Designing a nanobody against RecX

This site on RecX, a regulatory protein from a candidate division Zixibacteria bacterium, sets tyrosine rings and a leucine beside a run of acidic side chains. A binder must cover the nonpolar surface while accommodating charges and backbone groups that would otherwise bond to water. All structures and binding effects here are computed, and none is measured.

Target sequence: MPVITALKRVKYHKDRFNLFVGKKFLCTVPDYLVEKLQLKEGVDVPPKIVEEIELESNYFRASETAYRLLTMRPHSQLELRMKMQKRGFPNEVINPVIKKCMENGYLDDREFAEAYVKSRLLSKPRGSRMLMSELRNKGVDREIAGEVISEAMRETSEEELAFNLLQKNRNRLLKQKSVDLKLKIRNFLGYRGFGYDAIRRATDDFLKTIDNEEYNFDEEL

Starting nanobody: QVQLQESGGGLVQAGGSLRLSCTTSGLTSSNAAYSWFRQAPGEEREFVGAIRERNGRTDYADSVKGRFTISRDNAKNTFYLQMNSLKTEDTAVYYCAALRNGLIPFAEYYQYWGQGTQVTVSS

Folding the sequences together gives this model.
Amino acid sequence: MPVITALKRVKYHKDRFNLFVGKKFLCTVPDYLVEKLQLKEGVDVPPKIVEEIELESNYFRASETAYRLLTMRPHSQLELRMKMQKRGFPNEVINPVIKKCMENGYLDDREFAEAYVKSRLLSKPRGSRMLMSELRNKGVDREIAGEVISEAMRETSEEELAFNLLQKNRNRLLKQKSVDLKLKIRNFLGYRGFGYDAIRRATDDFLKTIDNEEYNFDEEL
Amino acid sequence: QVQLQESGGGLVQAGGSLRLSCTTSGLTSSNAAYSWFRQAPGEEREFVGAIRERNGRTDYADSVKGRFTISRDNAKNTFYLQMNSLKTEDTAVYYCAALRNGLIPFAEYYQYWGQGTQVTVSS
């Protein structure tokens, strides 16, 4: 019968102990498990109880891992799951951790999507189609992703974002005179995931600025 | 550098009210959470409540729900704890704290802390 040989409180973490069974370190256990199973030095622990302790310790560790990741930056449910899987946690502990984080509001795909879109539009502007693809790859539901993208573009529309991006890249876009400029603009914005209507309208507006810039006294179009 | 400073502590009779303030500086994350913790002598820091920067959502410990309210004034970089219907067991040092991202109601994850302000509730 395995026997608890030591139960040592972790320094600076009053909520947990290092548990030793048969003179070997087994795992770290939280206070609630110590109380629930009445763990103390000299107590016999059947193999089934050892398995319960290991599972609960793994759940405790998985919870701490999730909390540290979530305090560093927002995560989607899928992204957090994948990071925990990479750290070697089995799904039997990942699943309840994810569920608890969602129930308590620590993990929310809409909040992740809002932060993601805001950050991308500030640092690397891109169109709604690319944002949708990226959020979907992070596991965000299509309806939620669509609502978040639409909300983020309420102040600055997708066509305004596209137009601003064309103006920012004006010199690059105008450098090669031998290429169909409309097609070049369409490809430029298309690769960055702008929608068809935004591309069409931003292109039309951008071309007008080229005509006016040359002091076009003959009024073209 | 992030700094937090509490004010507004003091002595109050049971059943009374008190408002704590926490002035914040140097924290620019839109995902931040701003929290109040309290510590009675010989006890660990206890979560009181928090407010999220992003959407203004609040979360409270069961022991203070319905009596305490957290609010934020973004123009002044200040958040508040309005404490009503005070009880003698609310006597503690109250700390403001901040997380750069998300809301987790456990003190060990908080990166930034004020120095604390004493609240004493007399019977």
């Amino acid at each position: 019968m395995p026997v608890i040989t030591a139960l040592k409180r972790v320094k600076y973490h009053k909520d947990r102990f290092n548990l030793f069974v048969g003179k070997k370190f087994l795992c770290t256990v939280p206070d609630y498990l110590v109380e629930k199973l009445q763990l103390k030095e000299g107590v016999d622990v059947p193999p089934k109880i050892v398995e319960e302790i290991e599972l609960e310790s793994n759940y405790f560790r998985a919870s701490e891992t999730a909390y540290r990741l979530l305090t560093m930056r927002p995560h989607s449910q899928l992204e957090l799951r994948m990071k925990m899987q990479k750290r070697g946690f089995p799904n039997e502990v990942i699943n309840p951790v994810i569920k608890k984080c969602m129930e308590n509001g620590y993990l929310d795909d809409r909040e992740f999507a809002e932060a993601y879109v805001k950050s991308r539009l500030l640092s690397k502007p891109r169109g709604s189609r690319m944002l949708m693809s990226e959020l979907r790859n992070k596991g965000v539901d299509r309806e939620i992703a669509g609502e978040v993208i639409s909300e983020a573009m309420r102040e600055t529309s997708e066509e305004e974002l596209a137009f601003n991006l064309l103006q920012k890249n004006r010199n690059r876009l105008l450098k090669q005179k031998s290429v169909d400029l409309k097609l070049k603009i369409r490809n430029f914005l298309g690769y960055r995931g702008f929608g068809y209507d935004a591309i069409r309208r931003a292109t039309d507006d951008f071309l007008k600025t080229i005509d006016n810039e040359e002091y076009n006294f003959d009024e073209e179009l | 550098q992030v700094q937090l400073q509490e004010s507004g502590g003091g002595l109050v009779q049971a059943g009374g009210s008190l408002r704590l303030s926490c002035t914040t500086s140097g924290l620019t994350s839109s995902n931040a959470a701003y929290s109040w913790f309290r510590q009675a002598p010989g006890e660990e820091r206890e979560f009181v409540g928090a407010i999220r920067e992003r959407n203004g959502r609040t979360d409270y410990a069961d022991s203070v729900k319905g009596r305490f309210t957290i609010s934020r004034d973004n123009a002044k970089n200040t958040f508040y704890l309005q404490m009503n219907s005070l009880k003698t067991e609310d006597t503690a040092v109250y700390y403001c704290a901040a997380l750069r991202n998300g809301l987790i109601p456990f003190a060990e994850y908080y990166q930034y802390w004020g120095q604390g302000t004493q609240v004493t509730v007399s019977s």

Numbering is sequential along each chain and follows no antibody scheme. At the start, the binder's CDR3 loop lies against target Tyr67, Thr71 and Tyr106, while CDR2 faces target Glu111 and Glu114. Every edit is to the binder.

1. Following Asn101Ser in CDR3, predicted binding is enhanced. Asn101 hydrogen-bonds to the backbone of target Leu70 and Arg73 and rests against Met72, Arg73 and Pro74. Serine keeps the Leu70 bond, gives up the Arg73 bond and Pro74 contact, and adds a backbone-to-backbone hydrogen bond with target Thr71. Binder Asn31 now meets Pro74. The shorter side chain may let the loop settle closer in this pose. This design becomes the running best.

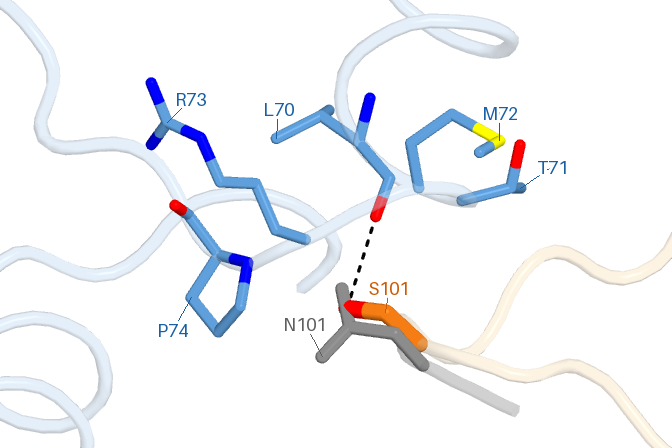
Asn101Ser beside target Leu70 to Pro74, with the old side chain gray, the new one orange and target residues blue. In every panel, a dashed line is a polar contact in that particular model; the text counts only contacts that most of the models share.

2. In comparison to the running best, the binder carrying Tyr109Ile in CDR3 shows a large loss of predicted affinity. Tyr109 lies against target Tyr67 and Arg68, whereas the variant cannot be placed reliably. Isoleucine probably lacks the reach and flat aromatic face that suit these neighbors. Tyr109 stays.

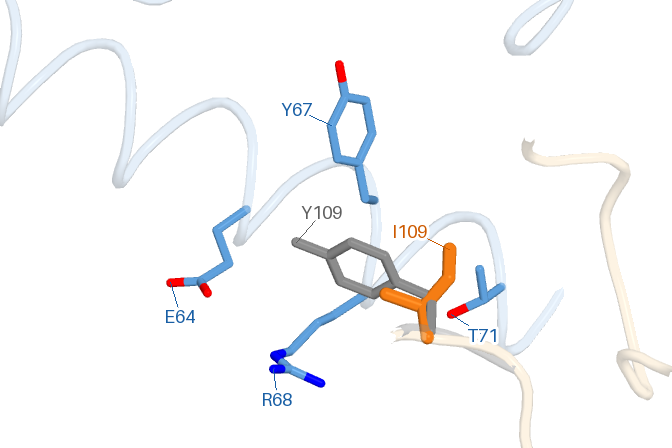
Tyr109Ile, laid onto the earlier pose, with target Glu64, Tyr67, Arg68 and Thr71.

3. Once Ser101Lys and Gly102Phe are in CDR3, computed affinity is much lower. Ser101 sits against the target backbone, and Gly102 only grazes target Leu70. No dependable binding mode emerges for the variant. Bulk in this tight stretch is a plausible cause, though either edit could be responsible. Both are dropped.

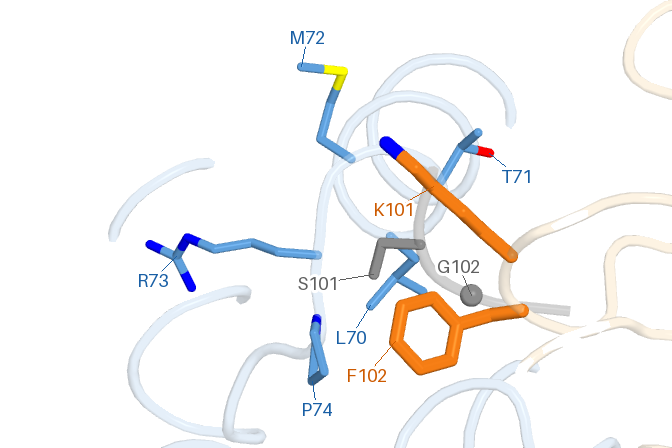
Ser101Lys and Gly102Phe with target Leu70 to Pro74.

4. Bearing the Pro105Gly and Phe106Ser substitutions in CDR3, the binder is predicted to bind far less strongly. Binder Pro105 covers target Tyr106, and binder Phe106 covers target Tyr67. The variant's position is uncertain, but replacing both rings with small residues presumably removes nonpolar surface and loosens the loop. Neither edit is kept.

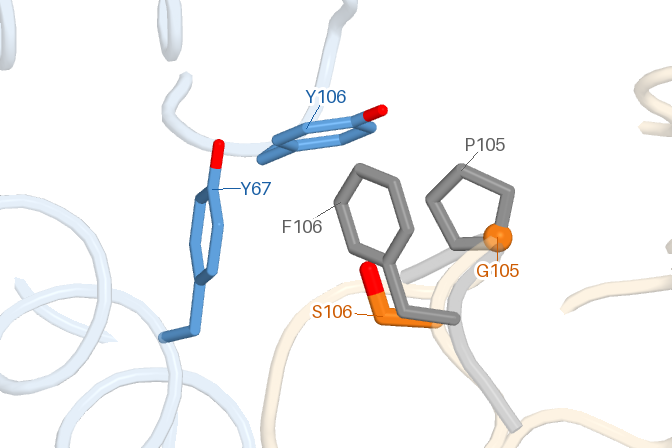
Pro105Gly and Phe106Ser, laid onto the earlier pose, with target Tyr67 and Tyr106.

5. Following Asn31Phe in CDR1, modelled binding is sharply reduced. Asn31 touches target Pro74, and with phenylalanine the complex has no reliable arrangement. Aromatic rings often pack well on proline, but this one may be too large for the space. Asn31 remains.

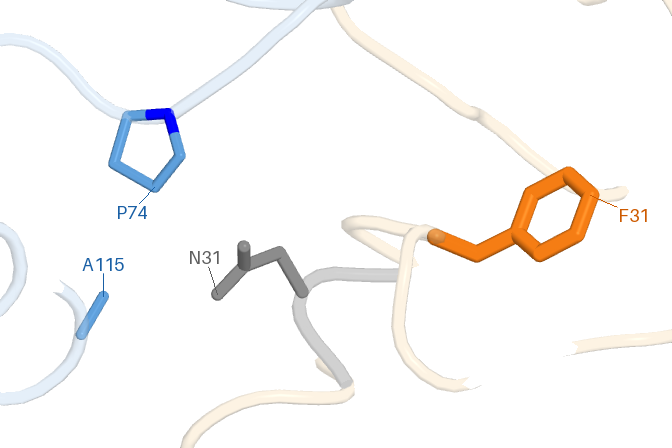
Asn31Phe, laid onto the earlier pose, with target Pro74 and Ala115.

6. Compared with the running best, the binder carrying Gly102Ser and Glu108Lys in CDR3 shows a gain in predicted affinity. Where glycine only brushes target Leu70, serine packs against it and hydrogen-bonds to the backbone of target Tyr106. Glu108 sits near the like charge of target Asp15, whereas lysine forms salt bridges with Asp15 and Glu64, although it lies near the target's positive Arg16. Either the new hydrogen bond or the charge reversal could explain the gain. Both enter the running best.

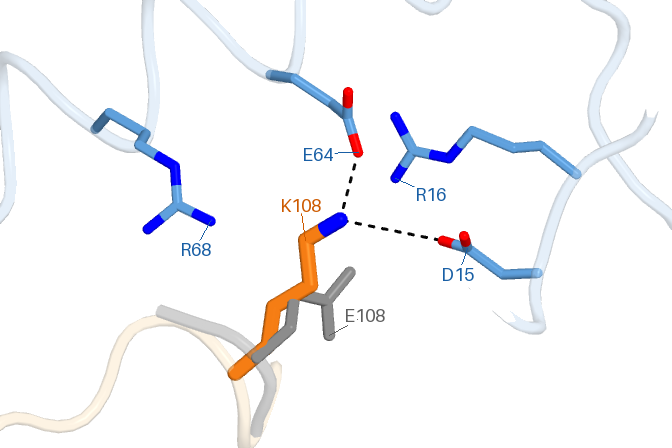
Glu108Lys with target Asp15, Arg16, Glu64 and Arg68.

7. Once Asn31Ser in CDR1 and Pro105His and Gln111Ala in CDR3 are present, predicted affinity is essentially unchanged. Histidine keeps proline's packing on target Tyr106, adds a hydrogen bond to it and reaches target Asn104. However, Ser31 loses target Pro74, and Ala111 loses glutamine's bond to the backbone of target Thr71.

The pose also shifts. Binder Arg52 gains contacts with target Asn104 and Gly105, and binder Arg54 pairs with target Asp108, but both lose their salt bridges to target Glu111. Binder Leu99 leaves Thr71. Gains and losses appear to cancel, and the running best stands.

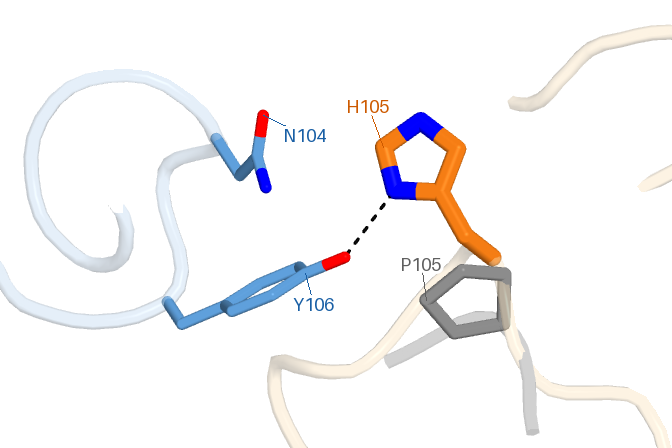
Pro105His with target Asn104 and Tyr106.

8. Bearing Glu53Gln in CDR2 with Leu99Ile and Pro105His in CDR3, the binder is expected to bind more strongly. Neither residue at position 53 holds a lasting target contact, and Ile99 gives up leucine's contact with target Thr71. His105 again packs against target Asn104 and Tyr106 and hydrogen-bonds to the latter.

As the pose shifts, binder Arg52 bonds to the backbone of target Asn104 and rests on Gly105, while binder Arg57 bonds to the backbone of target Glu103. The Arg52 and Arg54 salt bridges to target Glu111 disappear, as does binder Asn31's contact with Pro74. Removing a negative charge near an acidic surface may help, and so may histidine, but round 7 includes histidine without a gain and no edit is isolated. All three join the running best.

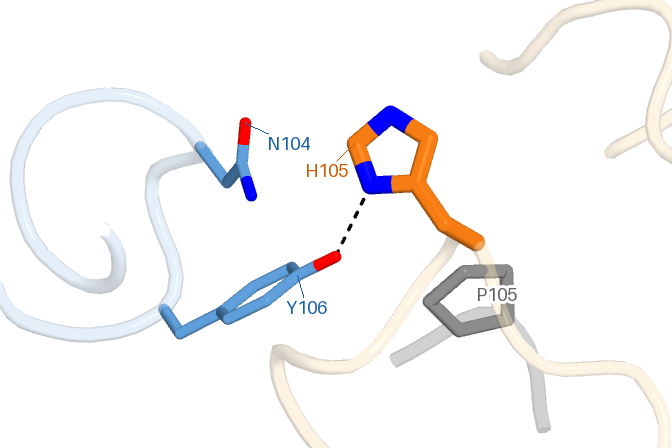
Pro105His beside target Asn104 and Tyr106.

9. Following Arg54Glu in CDR2, predicted binding is greatly reduced. Arg54 forms salt bridges with target Asp108 and Glu114 and lies along Glu111. Glutamate loses these and sits close to Glu114, and binder Arg57 loses its bond to target Glu103. Attraction has probably turned into repulsion. Arg54 is retained.

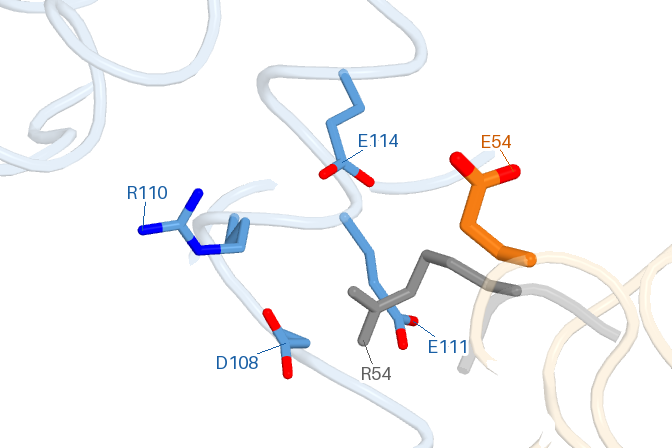
Arg54Glu with target Asp108, Arg110, Glu111 and Glu114.

10. In comparison to the running best, the binder carrying Ser101Asn shows no clear change in computed affinity. Both residues simply rest on target Thr71. The backbone bonds of round 1 are absent in the shifted pose, which suggests that serine's advantage depends on how the loop sits. Ser101 stays.

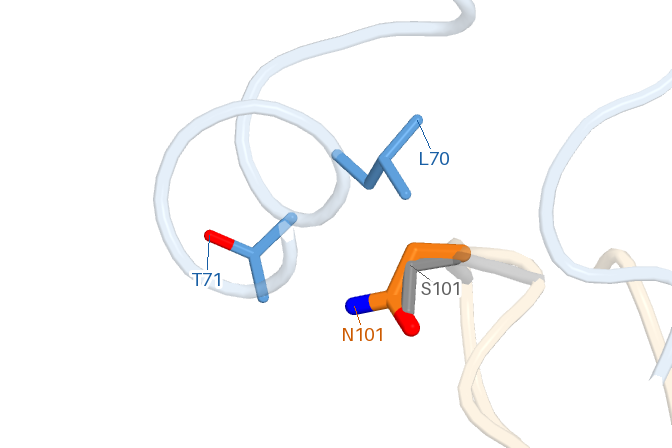
Ser101Asn with target Leu70 and Thr71.

11. Once Arg54Tyr in CDR2 and His105Pro and Phe106Pro in CDR3 are introduced, expected affinity is far lower. No trustworthy pose results. Tyrosine cannot reproduce arginine's salt bridges, and the prolines remove the histidine's hydrogen bond and the aromatic ring covering target Tyr67 and Tyr106. Since earlier running bests tolerate Pro105, the other edits or the consecutive prolines are likelier causes. None is kept.

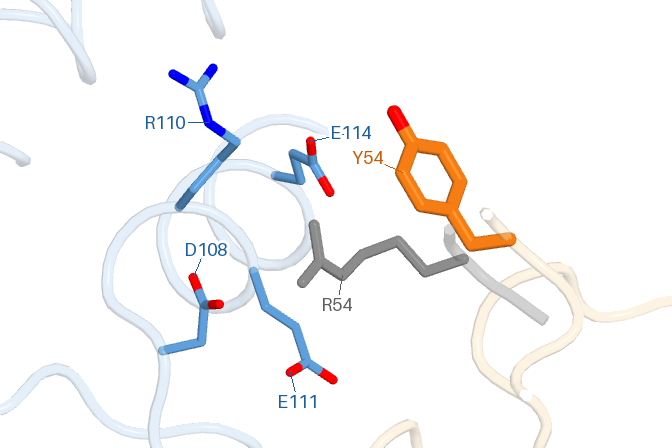
Arg54Tyr, laid onto the earlier pose, with target Asp108, Arg110, Glu111 and Glu114.

12. Bearing His105Asp and Phe106Val, the binder is predicted to bind much less strongly. The original rings cover target Tyr67, Asn104 and Tyr106, and the variant cannot be positioned with confidence. Aspartate may be costly to bury against a tyrosine, and valine may be too short to replace phenylalanine. Both are discarded.

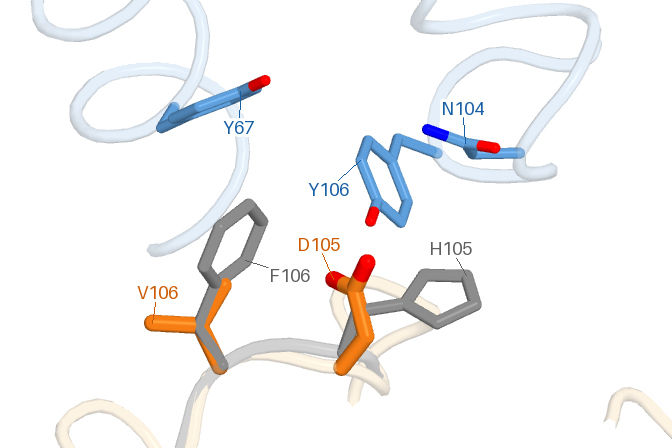
His105Asp and Phe106Val, laid onto the earlier pose, with target Tyr67, Asn104 and Tyr106.

13. Following Arg57Leu in CDR2 with Ser101Thr and Leu103Met in CDR3, modelled binding is greatly reduced. Leu57 cannot make arginine's bond to the backbone of target Glu103. Thr101 still touches target Thr71, and Met103 meets the same target residues as leucine: Tyr67, Leu70, Thr71 and Tyr106. However, binder Tyr109 comes away from Tyr67. The lost bond and disturbed packing may both contribute, though the contacts do not fully explain so large a drop. The running best stands.

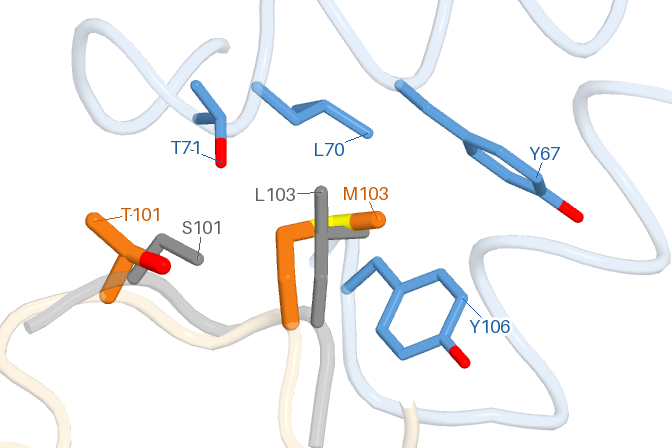
Leu103Met and Ser101Thr with target Tyr67, Leu70, Thr71 and Tyr106.

14. Relative to the running best, the binder carrying Arg57Gln in CDR2 with Ser102Tyr and Leu103Phe in CDR3 shows a large loss of predicted affinity. Arg57 and Ser102 bond to the target backbone, and Leu103 nestles between the target's tyrosines. The variant has no convincing placement. The added rings may overcrowd the site, and glutamine lacks arginine's charge and reach, but these effects cannot be separated. The edits are dropped.

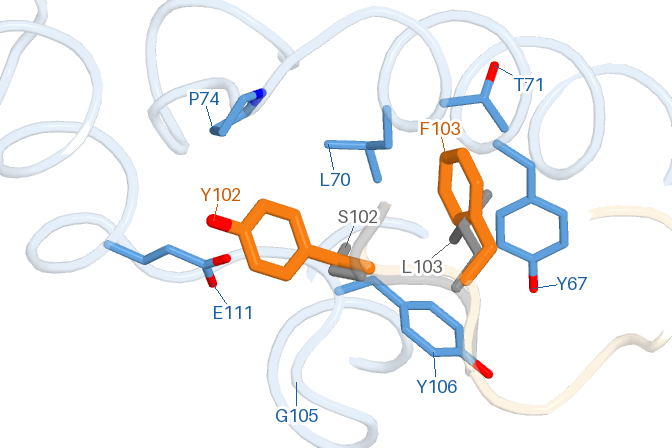
Leu103Phe and Ser102Tyr, laid onto the earlier pose, with target Tyr67, Leu70, Thr71, Pro74, Gly105, Tyr106 and Glu111.

The best design overall comes from round 8 and carries Glu53Gln, Leu99Ile, Asn101Ser, Gly102Ser, Pro105His and Glu108Lys. It is predicted to bind far better than the starting nanobody, with a confidently modelled interface.

Final nanobody: QVQLQESGGGLVQAGGSLRLSCTTSGLTSSNAAYSWFRQAPGEEREFVGAIRQRNGRTDYADSVKGRFTISRDNAKNTFYLQMNSLKTEDTAVYYCAAIRSSLIHFAKYYQYWGQGTQVTVSS

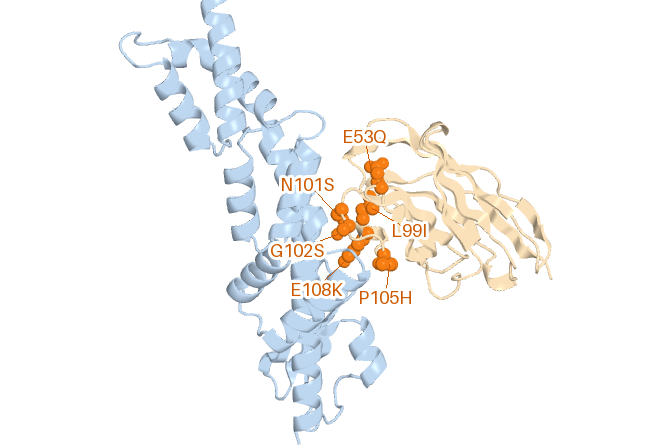
The final complex, with the target pale blue, the binder pale orange and side chains that differ from the start as orange spheres.

The predictions favor a binder that covers target Tyr67, Leu70, Thr71 and Tyr106 with leucine at 103 and aromatic rings at 106 and 109. They favor small polar residues at binder 101 and 102, and histidine at 105 to pack and hydrogen-bond with target Tyr106. In CDR2, they favor arginine at 54 facing target Asp108 and Glu114, with arginines at 52 and 57 bonding to the target backbone from Glu103 to Gly105. Lys108 is carried forward, although its salt bridges do not persist in the final interface.

The clearest things to avoid, each tested alone, are a negative charge at binder 54, isoleucine in place of the ring at 109 and a bulky ring at 31. Combined edits also argue, less directly, against crowding positions 101 to 103, removing Phe106 or replacing Arg57.